# Redesigning a minibinder for a bacterial protein tyrosine phosphatase

The binder covers a surface of this bacterial protein tyrosine phosphatase where loops, bordered by helices and strands, present hydrophobic side chains and exposed backbone. The binder itself has 71 residues and three helices.

Target sequence: MELTAPYDNPYQGDTARVLFVCSVGLLRSPTAAAYFSGQGYNTRSCGSSVGMALIPISANLIEWAHQIVFMRYENKRETLALFQESDTVRDAIERKSVVFGIEDDFNYMQPELISELESCKHKLISVSRS

Starting binder: NKLKKELEKQFDEILEPFLGYVKPLNNKDKIPKPIENAYYQARAFFYELLKHGAFDLYKKFQKIVHKELSQ

Modelled complex:
Amino acid sequence: MELTAPYDNPYQGDTARVLFVCSVGLLRSPTAAAYFSGQGYNTRSCGSSVGMALIPISANLIEWAHQIVFMRYENKRETLALFQESDTVRDAIERKSVVFGIEDDFNYMQPELISELESCKHKLISVSRS
Amino acid sequence: NKLKKELEKQFDEILEPFLGYVKPLNNKDKIPKPIENAYYQARAFFYELLKHGAFDLYKKFQKIVHKELSQ
């Protein structure tokens, strides 16, 4: 049986699942999701400001993720507050998360945002979870 | 105005495929590439609603999406 050409898509099964989180999920986190998806990550994006977000962060997204990336610490703080009634979810957030420290100063796919994301790449888990 | 009418025309065209993306978000599995494209199109549309102050459409779109996410 022949593998498709090229060989296996890195998104199949063993690929790191990374959830990117900014405030409303329209600028920084979808840029990160698209950029790192192009590098082989299995990515999703959402917003921590649930009243404004297109896709608000949820327990299901937190469970799906191997790693959660908050653009700013405020996004992590907002998320923890949403789940103050669930020690299990809060523990998962603490265990899975890193903060990039990227300010809300950029448009979608802005080259300077891409540069900031690349400078934070060392904080990501390996693309292959093996 | 002409821009708002264009956005109203696009609303269902963008929303319907995006709901197909939203349904599997409760799923731990990978979302297929064509369905992922519906997300980025919805992201762009939702941002246009916000940028142009089309808040009634913005809230309507958001309400439908959030209802689907809660199922």
């Amino acid at each position: 049986m022949e593998l498709t050409a090229p060989y296996d898509n890195p998104y199949q099964g063993d690929t790191a699942r990374v959830l990117f989180v900014c405030s409303v999920g329209l600028l920084r986190s979808p840029t990160a999701a698209a950029y790192f998806s192009g590098q082989g990550y299995n990515t999703r994006s959402c917003g921590s400001s649930v009243g404004m977000a297109l896709i608000p962060i949820s327990a299901n997204l937190i469970e799906w993720a191997h790693q959660i990336v908050f653009m700013r610490y405020e996004n992590k703080r907002e998320t923890l507050a949403l789940f103050q009634e669930s020690d299990t979810v809060r523990d998962a957030i603490e265990r899975k998360s890193v903060v990039f420290g990227i300010e809300d100063d950029f448009n979608y796919m802005q080259p300077e945002l891409i540069s900031e994301l690349e400078s934070c790449k060392h904080k990501l888990i390996s693309v292959s979870r093996s | 105005n002409k821009l708002k009418k264009e956005l109203e025309k696009q609303f269902d065209e963008i929303l319907e495929p995006f709901l197909g993306y939203v349904k599997p978000l409760n799923n731990k599995d990978k979302i297929p590439k064509p369905i992922e494209n519906a997300y980025y199109q919805a992201r762009a549309f939702f941002y246009e609603l916000l940028k142009h102050g089309a808040f009634d459409l913005y809230k309507k779109f958001q309400k439908i999406v959030h209802k689907e996410l809660s199922q």

The structures and binding outcomes here are computer predictions, and none is measured. Each step alters the baseline, meaning the best design so far, and its changes carry forward only if the calculation favors them. Target residues are always marked as such; all others belong to the binder.

## Step 1: p.Tyr58Leu

Q: What does p.Tyr58Leu do in helix 3?

A: Predicted affinity decreases sharply. Tyr58 rests against target Met52 and hydrogen-bonds to its backbone. Leucine's side chain cannot make that bond, which may be why the variant has no reliable placement.

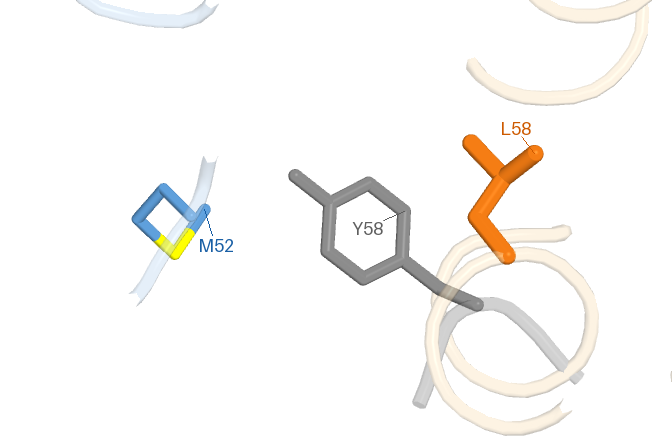
The p.Tyr58Leu variant is overlaid on the baseline pose near target Met52, with the old side chain gray, the new one orange and the target blue. Dashes in these pictures mark polar contacts in a single prediction; the text follows the consensus of the predictions, so the two can differ.

## Step 2: p.Tyr58Val

Q: How does the smaller p.Tyr58Val fare?

A: The calculation strongly disfavors it. Valine makes no lasting contact, the binder shifts, and Tyr39 and Tyr40 lose their packing against target Pro30. Both replacements suggest that position 58 needs tyrosine's reach, its hydroxyl or both.

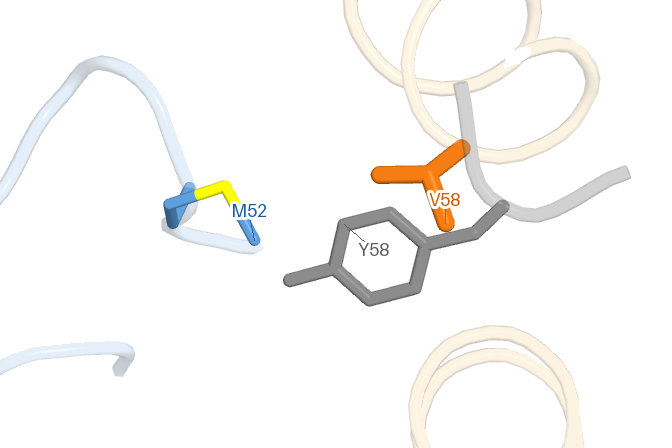
Here p.Tyr58Val appears beside target Met52.

## Step 3: p.Tyr40Glu

Q: What happens when p.Tyr40Glu puts an acid in helix 2?

A: Predicted affinity stays about level. Tyr40 lies against target Pro30 and Ala34 and bonds to the latter's backbone. Glutamate instead touches and hydrogen-bonds to target Tyr108, apparently an even trade.

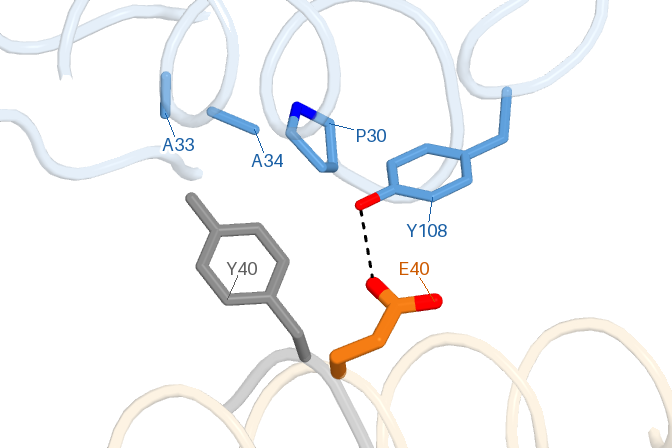
Target Pro30, Ala33, Ala34 and Tyr108 are drawn with p.Tyr40Glu.

## Step 4: p.Tyr40Ile

Q: What about the branched, hydrophobic p.Tyr40Ile?

A: The calculation is essentially indifferent. Isoleucine gives up tyrosine's contacts and finds no steady replacements, so those contacts seem dispensable.

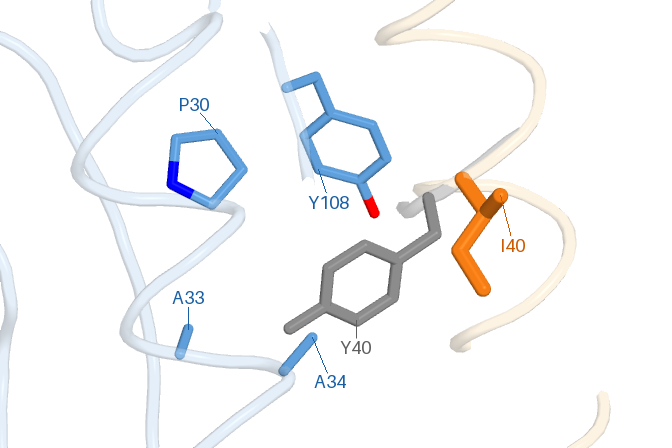
This view shows p.Tyr40Ile with target Pro30, Ala33, Ala34 and Tyr108.

## Step 5: p.Arg43Ile

Q: One turn along helix 2, what does p.Arg43Ile do?

A: It is strongly disfavored by the calculation. Isoleucine still meets target Leu26 and Pro30, but loses arginine's bond to the backbone of target Leu26 and its contact with target Tyr108. A long side chain with a hydrogen-donating tip probably matters here.

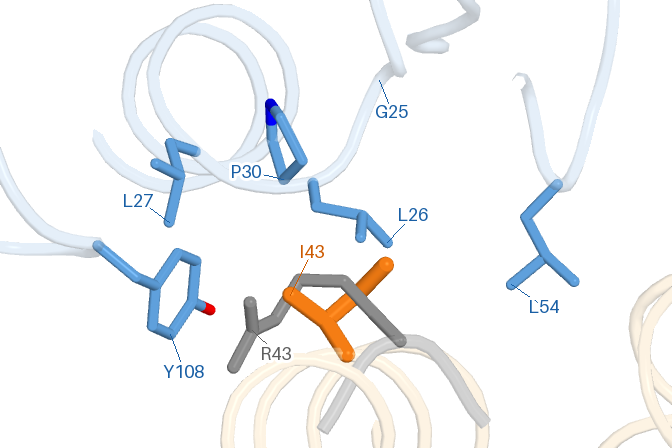
The site of p.Arg43Ile includes target Leu26, Pro30 and Tyr108.

## Step 6: p.Lys59Ala + p.Gln62Glu + p.Leu69Lys

Q: What follows from p.Lys59Ala + p.Gln62Glu + p.Leu69Lys in helix 3?

A: Predicted affinity decreases greatly, and no dependable pose emerges. In the baseline, Lys59 has no steady partner, Gln62 bonds to the backbone of target Gly51, Met52 and Ala53, and Leu69 covers target Ile55 and Pro56. Glutamate lacks glutamine's hydrogen donor, and lysine brings charge to a hydrophobic patch. Either could hurt, but their effects are not separated.

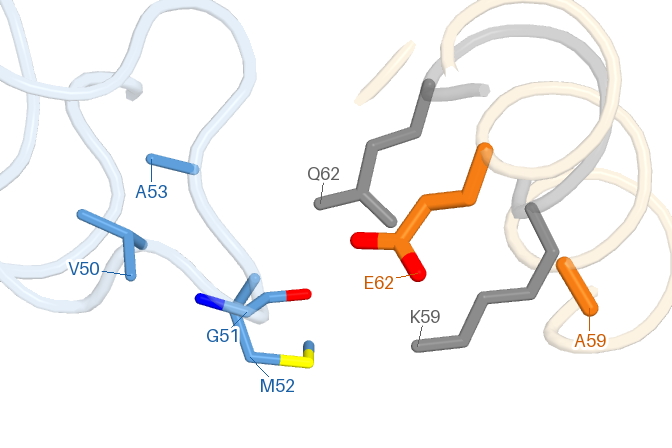
An overlay on the baseline pose shows p.Lys59Ala + p.Gln62Glu near target Val50 through Ala53.

## Step 7: p.Asn27Tyr

Q: How does p.Asn27Tyr fare at the end of helix 1?

A: Predicted affinity hardly moves. Both residues make a backbone hydrogen bond with target Arg44, which plausibly depends little on the side chain. Nearby, Lys28 gains contact with target Arg17, bringing like charges together.

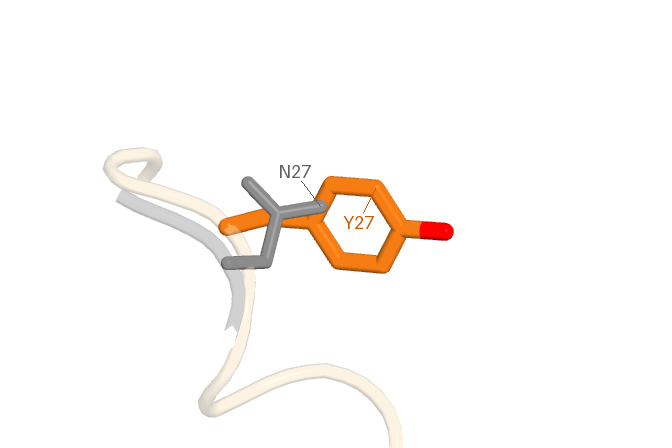
No target residue is near enough to be drawn with p.Asn27Tyr.

## Step 8: p.Gln62Phe

Q: What is the effect of p.Gln62Phe in helix 3?

A: The calculation disfavors it heavily and cannot place the binder with confidence. A phenyl ring cannot reproduce glutamine's bonds to the backbone of target Gly51 through Ala53, and its bulk may also crowd that loop.

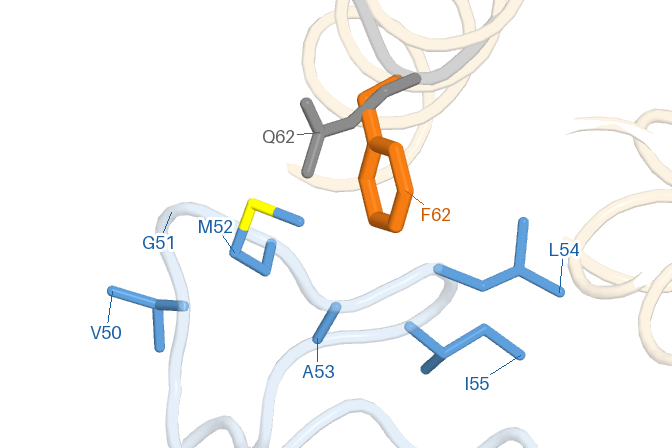
Laid onto the baseline pose, p.Gln62Phe sits beside target Val50 through Ile55.

## Step 9: p.Tyr40Leu

Q: Back in helix 2, what does p.Tyr40Leu give?

A: Predicted affinity decreases. Leucine loses tyrosine's contacts and only grazes target Tyr108, while helix 1 loses hydrogen bonds to target Arg44 and Asn60. Those distant losses may matter, but the local contacts do not explain why leucine differs from isoleucine.

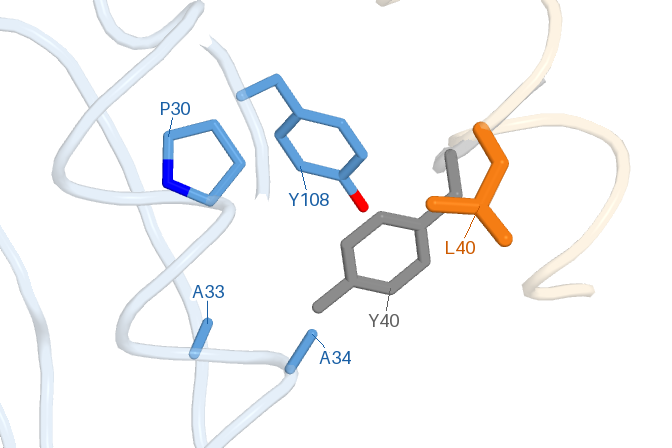
Target Pro30, Ala33, Ala34 and Tyr108 accompany p.Tyr40Leu.

## Step 10: p.Leu25Phe + p.Tyr39Asp + p.Gln62Ile

Q: How does p.Leu25Phe + p.Tyr39Asp + p.Gln62Ile, one change per helix, turn out?

A: The combination is disfavored by the calculation, and the binder shifts. Phe25 reaches target Leu61 but lets go of target Arg44. Asp39 loses tyrosine's packing and its bond to target Ser45. Ile62 trades glutamine's hydrogen bonds for hydrophobic contact with target Met52 and Leu54. This step alone cannot apportion the loss.

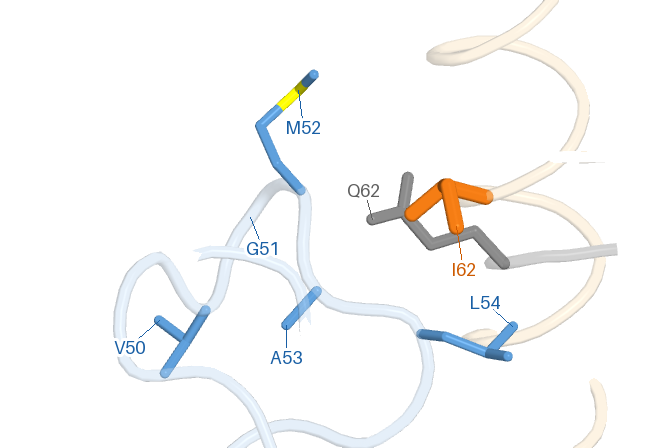
The p.Gln62Ile change is shown with target Val50 through Leu54.

## Step 11: p.Leu25Phe

Q: What does p.Leu25Phe do alone?

A: It decreases predicted affinity. The ring keeps leucine's packing against target Arg44 and Ile55 and adds target Leu61. However, the backbone bond with target Arg44 disappears, and Tyr21 leaves target Ile55. The extra bulk may unsettle the seating of helix 1.

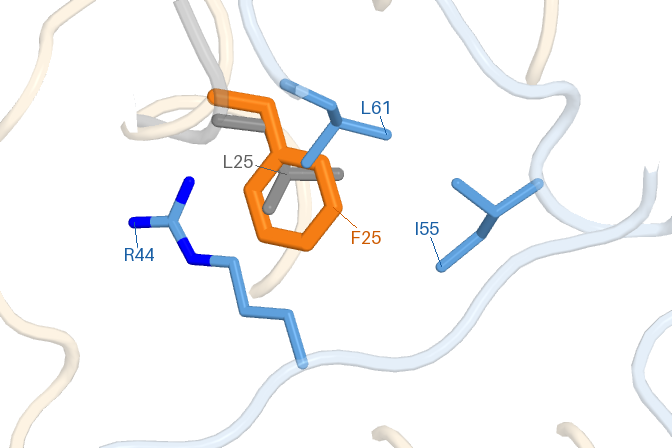
Target Arg44, Ile55 and Leu61 surround p.Leu25Phe.

## Step 12: p.Val65Leu

Q: What comes of p.Val65Leu, which adds one carbon in helix 3?

A: Predicted affinity decreases steeply. Val65 only brushes target Leu54, yet the leucine variant has no trustworthy pose. Space may be tight, though so light a contact does not explain so large an effect.

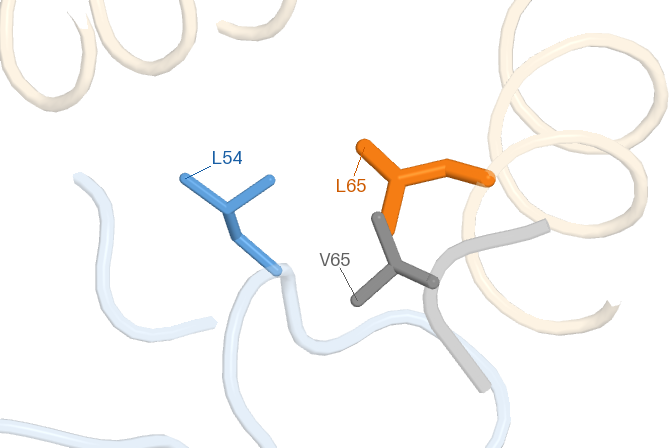
Here p.Val65Leu is drawn next to target Leu54.

## Step 13: p.Phe18Pro

Q: How does p.Phe18Pro fare in helix 1?

A: It is strongly disfavored by the calculation, with the binder's placement left uncertain. Phe18 covers target Leu54 and Ile55. Proline removes that aromatic surface and tends to break helices, and either effect could be responsible.

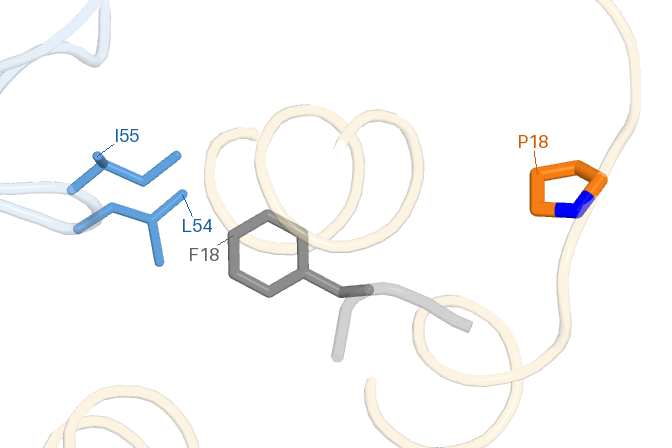
Superimposed on the baseline pose, p.Phe18Pro appears with target Leu54 and Ile55.

## Step 14: p.Pro24Trp

Q: What does p.Pro24Trp do later in helix 1?

A: Predicted affinity increases greatly, and this variant becomes the baseline. Proline and tryptophan both merely skim target Arg44, so the contacts do not explain the gain. One possibility is that removing proline steadies the helix.

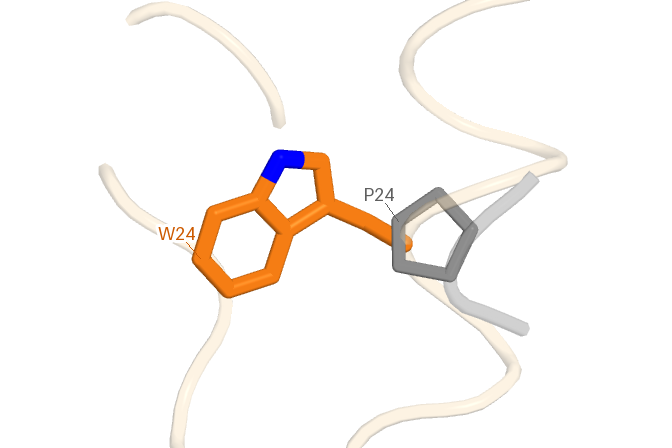
The p.Pro24Trp change is shown with no target residue close enough to draw.

## Step 15: p.Lys28Pro

Q: With Trp24 in place, what about p.Lys28Pro in the loop after helix 1?

A: Predicted affinity is about the same, so Lys28 stays. Proline removes a positive charge near target Arg17 and keeps a backbone bond with target Trp64. It loses packing against that residue and a backbone bond with target Asn42. Relief and loss may cancel.

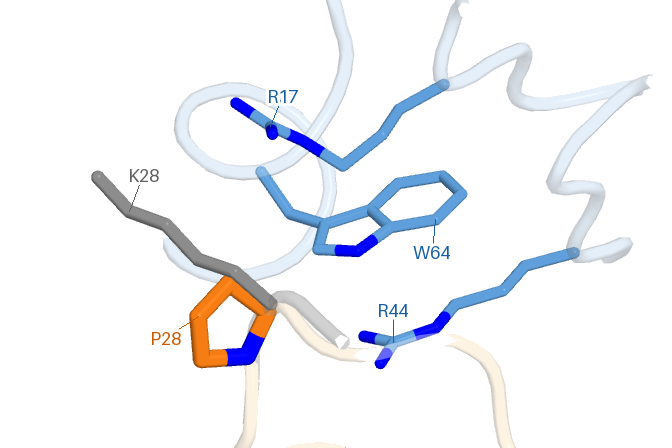
Target Arg17, Arg44 and Trp64 are shown around p.Lys28Pro.

## Step 16: p.Lys30Tyr + p.Tyr39Met + p.Phe46Gln

Q: What results from p.Lys30Tyr + p.Tyr39Met + p.Phe46Gln, spanning the loop and helix 2?

A: The set is favored by the calculation, and all three changes join the baseline. Where Lys30 touches target Asn42, Tyr30 lies against target Asn9, Pro10 and Tyr11. Met39 gives up tyrosine's packing and its bond to target Ser45, while Gln46 keeps target Leu26 but loses target Leu54. Elsewhere, Trp24 now meets target Tyr7. The new aromatic packing may outweigh the losses, but no single change can be credited.

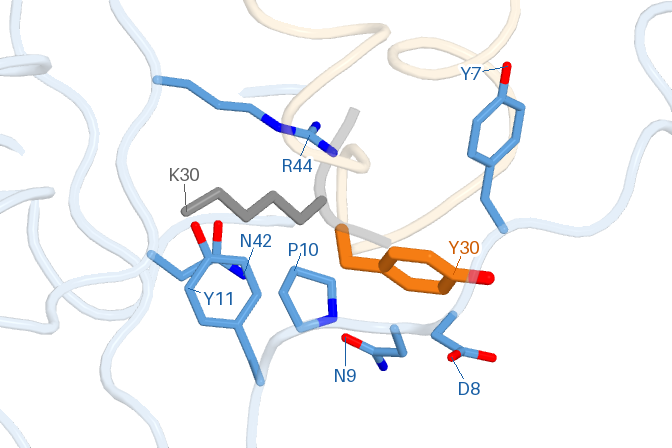
The view of p.Lys30Tyr includes target Asn9, Pro10, Tyr11 and Asn42.

## Step 17: p.Ile31Val + p.Arg43Leu + p.Lys59Ala

Q: How does this baseline respond to p.Ile31Val + p.Arg43Leu + p.Lys59Ala?

A: Predicted affinity decreases sharply. Loop position 31 has only faint contacts before and after. Leu43 gains target Leu54 but loses target Tyr108 and the bond to the backbone of target Leu26. Ala59 drops the bond that Lys59 now makes to the backbone of target Gly51. Step 5 makes the loss of arginine a likely contributor.

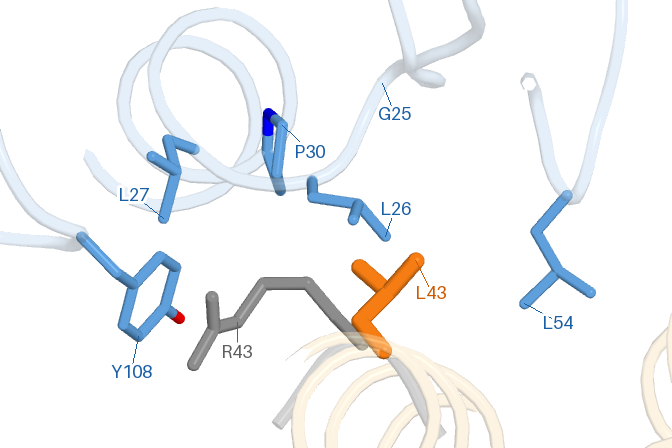
Target Leu26, Pro30, Leu54 and Tyr108 frame p.Arg43Leu.

## Step 18: p.Phe18Tyr + p.Lys28His + p.Tyr47Trp

Q: What is the result of p.Phe18Tyr + p.Lys28His + p.Tyr47Trp?

A: The calculation disfavors it. Each position keeps its partners: target Leu54 and Ile55 for Tyr18, target Arg44 for His28, and target Leu27 for Trp47. The cost may be indirect, since Leu25 loses target Ile55 and Leu61, and Lys33 loses a bond to target Tyr11.

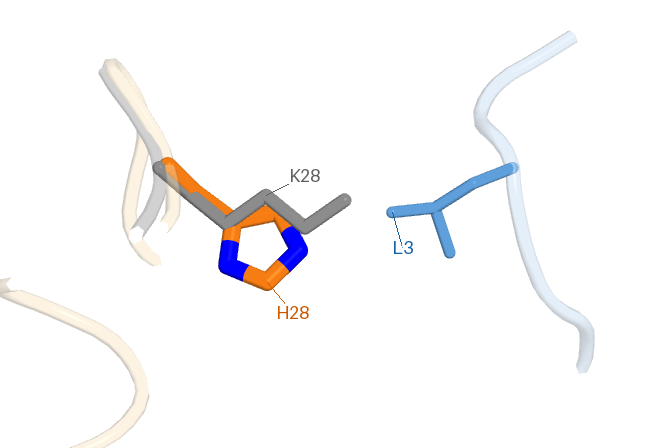
The p.Lys28His change appears with target Leu3.

## Step 19: p.Lys33Glu

Q: What does the charge reversal p.Lys33Glu do in helix 2?

A: A large decrease in predicted affinity follows, with no reliable pose. Lys33 hydrogen-bonds to target Tyr11 and Ser37. Glutamate is shorter and cannot donate hydrogen bonds, so it probably cannot bridge them in the same way.

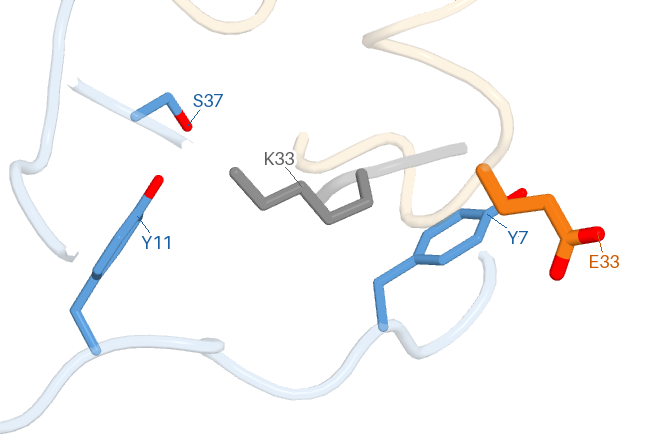
Overlaid on the baseline pose, p.Lys33Glu is shown with target Tyr7, Tyr11 and Ser37.

## The resulting design and the target's preferences

The best design comes from step 16 and carries p.Pro24Trp + p.Lys30Tyr + p.Tyr39Met + p.Phe46Gln. Its predicted affinity is far above that of the start, and its interface is modelled with confidence.

Final binder: NKLKKELEKQFDEILEPFLGYVKWLNNKDYIPKPIENAMYQARAFQYELLKHGAFDLYKKFQKIVHKELSQ

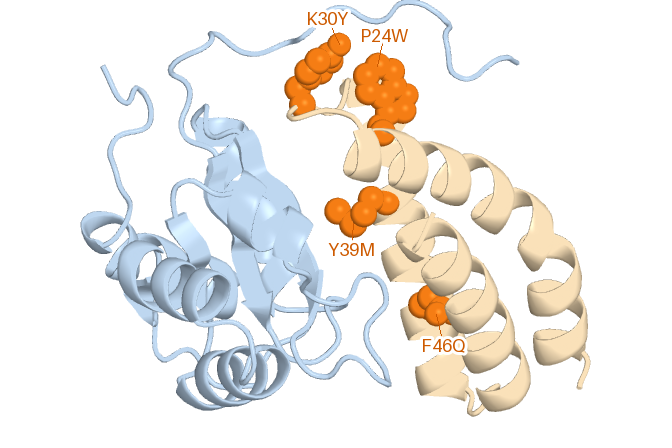
The final complex shows the target in pale blue and the binder in pale orange, with side chains that differ from the start as orange spheres.

The predictions favor hydrophobic cover over target Leu54, Ile55 and Pro56, supplied by Phe18, Tyr21, Leu25, Phe61 and Leu69. Around it, they favor side chains that hydrogen-bond to exposed target backbone, notably Arg43, Tyr58 and Gln62; His66 does likewise but is untested. They also favor lysine at 33 and tryptophan at 24. Tyr30, favored only as part of a set, extends the interface along target Asn9 through Tyr11.

Positions 27, 28 and 40 accept some substitutions, although leucine at 40 is disfavored. The calculations argue against replacing Arg43, Tyr58 or Gln62 with purely hydrophobic residues, enlarging Leu25 or Val65, putting proline at 18, or reversing the charge at 33.